Shaping an antibody interface against a Sphingomonas GIY-YIG nuclease family protein

The starting design was an antibody Fv modelled against a lysine- and arginine-rich face of a GIY-YIG nuclease family protein from Sphingomonas. All structures and effects on binding described here were computed, and none was tested by experiment.

Target sequence: MTPVAEPVLSTEASSPRPKLRLDWFHLIVDASVNMDGAGVYQWSIEGKGLYVGKAKVLRKRLRDYPKNLRSMIEGRFWHGDPTKDYRPIHHQLRKAYDAEIPVVVTILETCDAAVRSERERWWITLRRREEAGGGPRVLNGS

Starting design: VH: EVQLVESGGGLVQPGGSLRLSCAASGFTLSDYDIHWVRQAPGKGLEWVAGIDLLDGATYYADSVKGRFTISADTSKNTAYLQMNSLRAEDTAVYYCARESDPPGSGVAYWGQGTLVTVSS VL: DIQMTQSPSSLSASVGDRVTITCRASQDVDDYLAWYQQKPGKAPKLLISWASHLQSGVPSRFSGSGSGTDFTLTISSLQPEDFATYYCQQDEGLPDTFGQGTKVEIK

Binder residues are marked HC (heavy chain) or LC (light chain) and numbered sequentially along each chain; unmarked residues belong to the target. HC Asp33, HC Asp52 and HC Glu99 surrounded Lys67 with salt bridges, while HC Asp101 paired with Arg17 and Arg76. In CDR-H3, HC Pro103 lay against the helix bearing Lys67, and HC Pro102 joined LC Trp50 on the loop residue Trp78. LC Tyr32 rested on Arg61, and LC Glu92 paired with Arg116. Each round mutated the best design so far, called the template.

Round 1 combined HC Ser100Gly, at a CDR-H3 position without steady target contact, with LC Leu94Lys, where the leucine grazed Val57 and Lys60. The design ranked far worse, and no reliable pose emerged. Glycine may have loosened the loop, or the new lysine may have been repelled by Lys60.

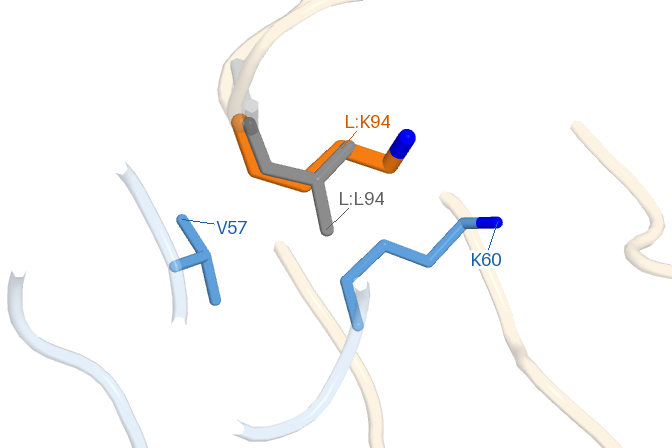
LC Leu94Lys near Val57 and Lys60, with the old side chain gray, the new one orange and target residues blue. Here and below, any dashes link polar atoms that lie close in one sampled model; the text counts only contacts that most of the models share.

Round 2 made LC Asp28Gly and LC Tyr32Phe in CDR-L1. The aspartate's backbone had hydrogen-bonded to Arg116, and the tyrosine had lain against Arg61. Predicted binding was much weaker, and the binder could not be placed with confidence. The lost charge, the added flexibility or the missing hydroxyl could each have contributed.

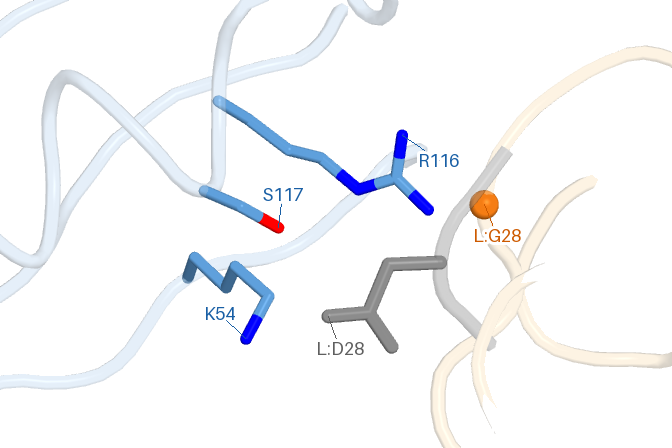
LC Asp28Gly beside Lys54, Arg116 and Ser117.

In round 3, HC Asp31Tyr replaced a CDR-H1 residue touching Arg17 and Arg70, and LC Glu92Asp shortened the CDR-L3 acid that contacted Lys56 and Arg116. The pair ranked worse. The tyrosine spread along Pro16 to Lys19, but other heavy-chain contacts with Arg17 disappeared, and the shorter acid paired with Lys56 instead of Arg116. The new packing apparently did not repay those losses.

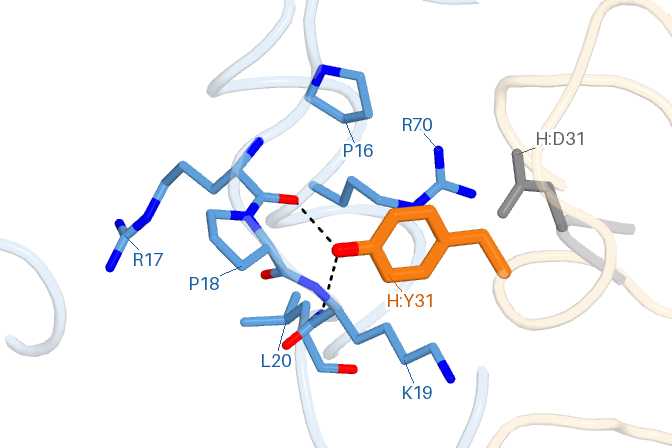
HC Asp31Tyr with Pro16 to Leu20 and Arg70.

Round 4 joined LC Ser49Thr, at a framework position without lasting contact, to LC Gly93Ser, where CDR-L3 brushed Lys56 and Lys60. This was predicted to be very harmful and left the pose uncertain. Glycine allows backbone shapes that serine disfavors, which offered one possible explanation.

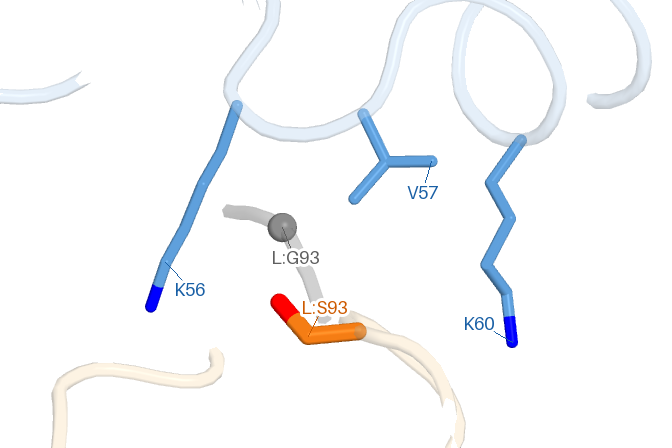
LC Gly93Ser near Lys56, Val57 and Lys60.

Round 5 introduced LC His53Asn in CDR-L2 and LC Asp96Leu in CDR-L3. The histidine had leaned on His79 and Lys84, while the aspartate only just reached Lys60. Predicted binding was stronger, and both mutations entered the template. The asparagine stayed against Lys84, and the leucine made no steady contact. Elsewhere, LC Asp91 gained a salt bridge to Lys60 and HC Tyr59 a hydrogen bond to Arg63. Removing one acid may have freed Lys60 for a better-placed partner, although neither mutation was tested alone.

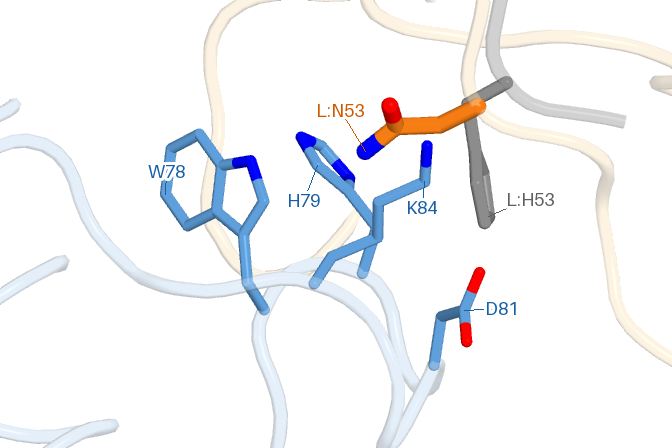
LC His53Asn beside Trp78, His79 and Lys84.

In round 6, HC Tyr59Leu replaced the CDR-H2 tyrosine bonded to Arg63, and LC Asp28Glu lengthened an acid that now engaged Lys54, Arg116 and Ser117. The result ranked worse than the template. The leucine lost touch with the target, and the glutamate kept its hydrogen bonds but not the Lys54 salt bridge. Precise placement of polar groups seemed to matter.

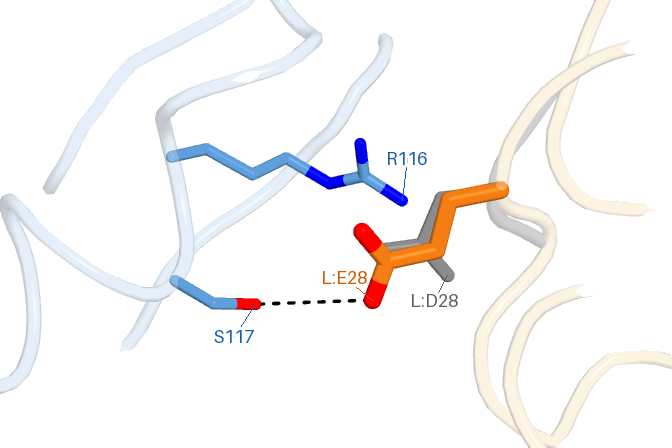
LC Asp28Glu near Arg116 and Ser117, with the old binder laid onto the new pose.

Round 7 paired HC Tyr32Trp with LC Asp30Glu. The tyrosine had hydrogen-bonded to Arg17, and the aspartate had formed a salt bridge with Lys54. Together they were predicted to be helpful and were carried forward. The tryptophan had no persistent target contact, whereas the glutamate kept the bridge and also packed against Lys54. LC Leu94 settled onto Val57 and HC Pro103 onto Asn68. The longer acid may have fitted better, though an indirect effect of the tryptophan remained possible.

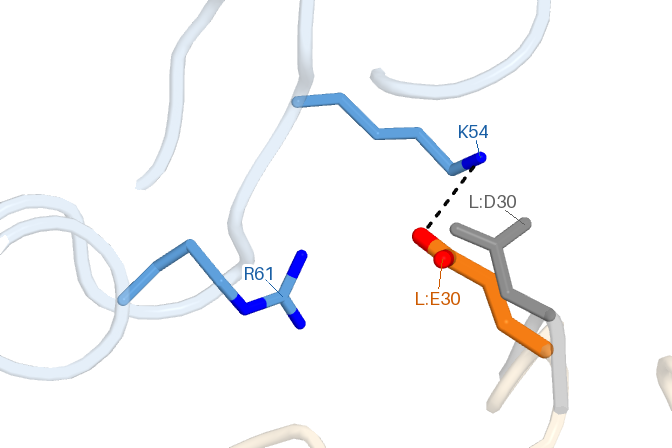
LC Asp30Glu with Lys54 and Arg61.

Round 8 tested HC Asp52Met, at a CDR-H2 acid bridging Arg63 and Lys67, alongside LC Ser49Thr, whose serine by then hydrogen-bonded to His79. The design ranked better and became the template. Methionine lay against Arg63, threonine preserved the His79 bond, and HC Tyr59 gained contact with Asp36. The acid was perhaps dispensable because others still paired with both basic residues. The tolerance of threonine also pointed to LC Gly93Ser as the likelier problem in round 4, albeit on a different template.

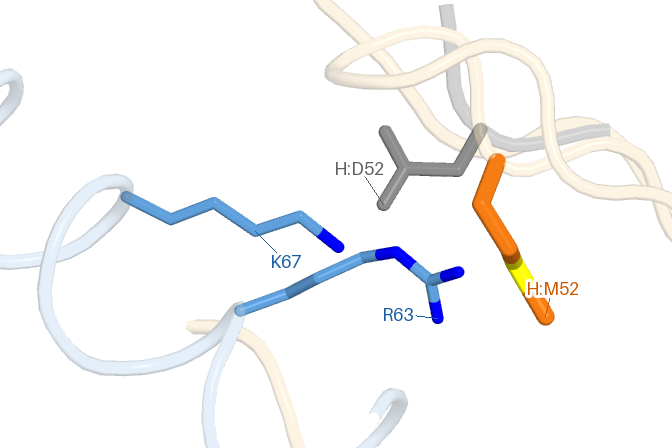
HC Asp52Met beside Arg63 and Lys67.

Round 9 made HC Leu54Thr, where the CDR-H2 leucine covered Arg63 and Pro66, and LC Tyr32Trp, over Arg61. Predicted binding became much weaker. The tryptophan still met Arg61, but the threonine touched Leu22 instead of the helix, and Arg63 lost its packing with HC Asp55 and its bond to HC Tyr59. Disruption around Arg63 was a plausible cause, as was a new approach of LC Glu30 to the like-charged Glu120.

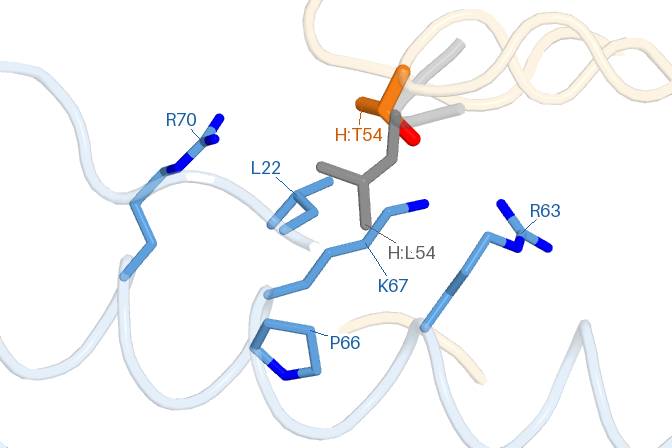
HC Leu54Thr with Leu22, Arg63 and Pro66.

Round 10 changed the same leucine through HC Leu54Gln, while LC Glu30Trp replaced an acid paired with Lys54. The variant ranked far worse and gave no dependable pose. Both polar replacements of HC Leu54 had thus fared badly, consistent with a need for nonpolar packing, though removing the acid could also explain this result.

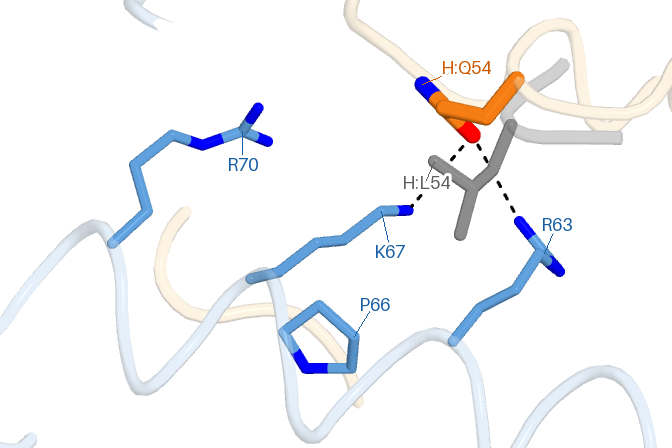
HC Leu54Gln near Arg63, Pro66, Lys67 and Arg70.

In round 11, HC Asp31Asn neutralized the partner of Arg70, and HC Pro102Lys replaced the proline resting on Trp78 and His79. The combination was predicted to be strongly harmful. The asparagine merely skimmed Lys19, and although the lysine reached Trp78 and Asp85, LC Trp50 came away from Trp78 and His79. Both the lost salt bridge and the disturbed aromatic packing may have counted.

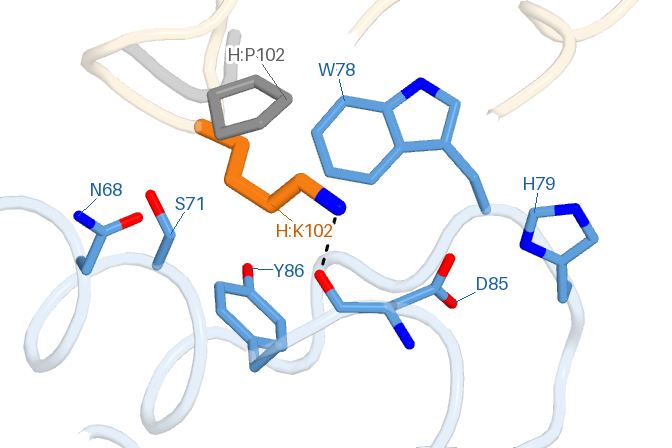
HC Pro102Lys among Trp78, His79, Asp85 and Tyr86.

Round 12 placed the opposite charge at that proline with HC Pro102Glu, and LC Asp28Gln neutralized a partner of Lys54. Predicted binding was again far weaker. The glutamate contacted His79 and Gly80 but not Trp78, and the glutamine retained only the backbone bond to Arg116. Since neither charge had fared well, proline's compact, rigid ring probably suited this site, although companion mutations clouded both comparisons.

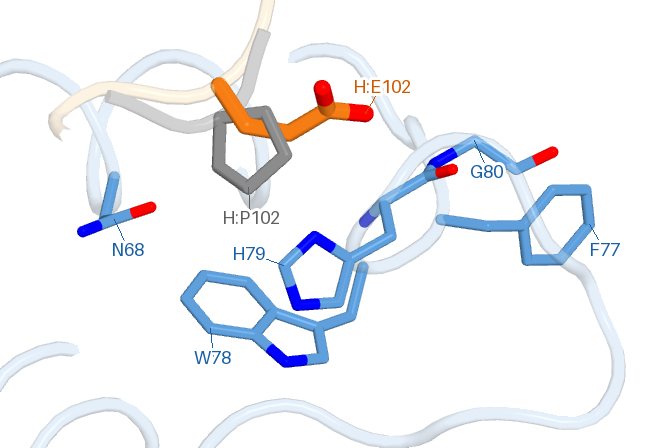
HC Pro102Glu beside Trp78, His79 and Gly80.

Round 13 combined HC Asp101Gly and LC Glu92Asp, altering the acids paired with Arg76 and Arg116, respectively. The design ranked far worse and adopted a different pose. The glycine only brushed Lys67 and Arg70, and the shortened acid turned to Lys56, as in round 3. Reaching Arg116 appeared to require glutamate's length, and glycine may also have slackened CDR-H3.

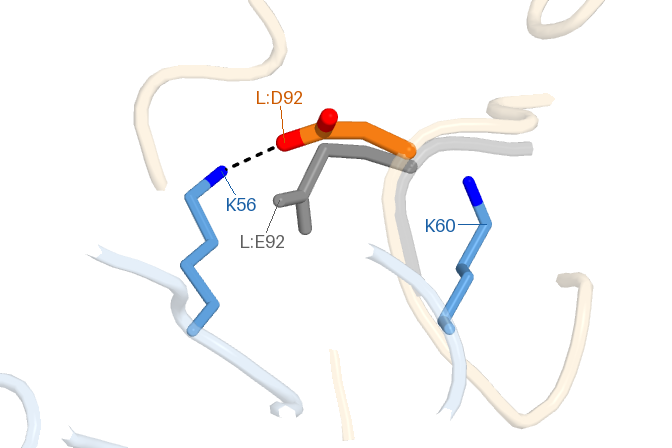
LC Glu92Asp near Lys56 and Lys60, with the old binder superimposed on the new pose.

In round 14, HC Pro103Thr replaced the ring seated on Asp64, Lys67 and Asn68, and LC Thr49Tyr enlarged a residue bonded to His79. Much weaker binding was predicted. The threonine touched Lys67 and bonded to Asn68 but left Asp64. The tyrosine engaged His79, while LC Asn53 lost its packing there and HC Pro102 slipped off Trp78. A more flexible loop or crowding by the tyrosine could have been responsible.

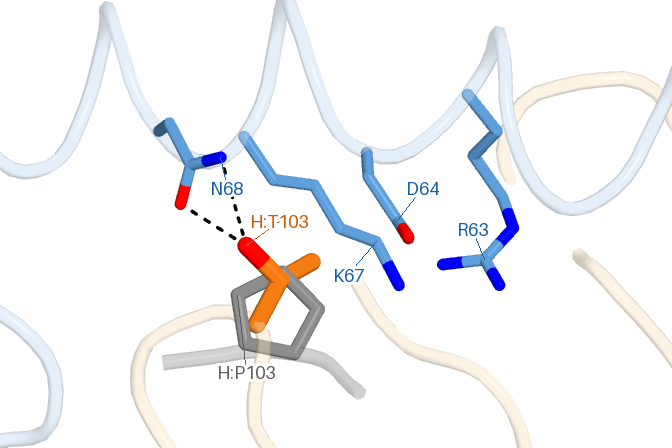
HC Pro103Thr against Asp64, Lys67 and Asn68.

Round 15 made HC Asp55Glu and HC Asp101Tyr, at acids paired with Arg63 and Arg76, respectively. The pair was predicted to be harmless but brought no clear gain, so the template stood. The glutamate kept its bridge, and the tyrosine packed against Ser71, Arg76 and His79 while hydrogen-bonding to Tyr86 and the Phe77 backbone. Unlike glycine, it may have offered enough contact to offset the lost charge.

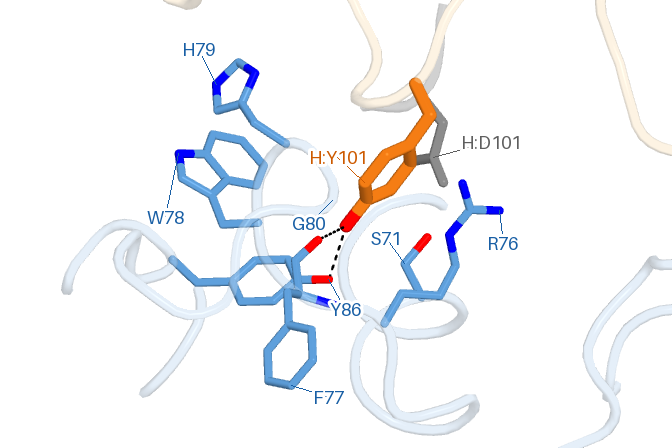
HC Asp101Tyr among Ser71, Arg76, Phe77, His79 and Tyr86.

The best design was therefore that of round 8, which ranked far better than the start and had a confidently predicted interface. It carried HC Tyr32Trp, HC Asp52Met, LC Asp30Glu, LC Ser49Thr, LC His53Asn and LC Asp96Leu.

Final design: VH: EVQLVESGGGLVQPGGSLRLSCAASGFTLSDWDIHWVRQAPGKGLEWVAGIMLLDGATYYADSVKGRFTISADTSKNTAYLQMNSLRAEDTAVYYCARESDPPGSGVAYWGQGTLVTVSS VL: DIQMTQSPSSLSASVGDRVTITCRASQDVEDYLAWYQQKPGKAPKLLITWASNLQSGVPSRFSGSGSGTDFTLTISSLQPEDFATYYCQQDEGLPLTFGQGTKVEIK

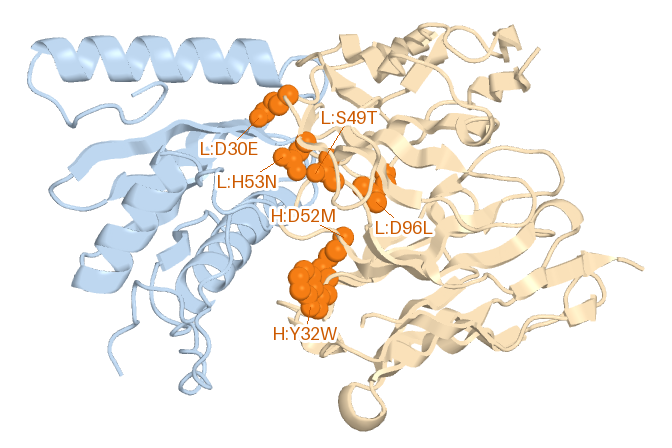
The final complex, with the target pale blue, the binder pale orange and side chains that differ from the start as orange spheres.

Although paired mutations left individual contributions uncertain, the predictions favored acids of suitable reach facing the target's basic residues: LC Asp28 and LC Glu30 at Lys54, LC Asp91 at Lys60, LC Glu92 at Arg116, HC Asp31 at Arg70, and HC Asp33 and HC Glu99 at Lys67. Around Arg63 they favored nonpolar packing from HC Met52 and HC Leu54, a hydrogen bond from HC Tyr59 and either acid at HC position 55. HC Pro102, HC Pro103 and LC Trp50 supplied rings against the helix and the Trp78–His79 loop, supported by small polar residues at LC positions 49 and 53 and by aspartate or tyrosine at HC position 101. The predictions disfavored designs that introduced glycine or lysine into the contacting loops, replaced either proline or LC Gly93, made HC position 54 polar, or shortened LC Glu92.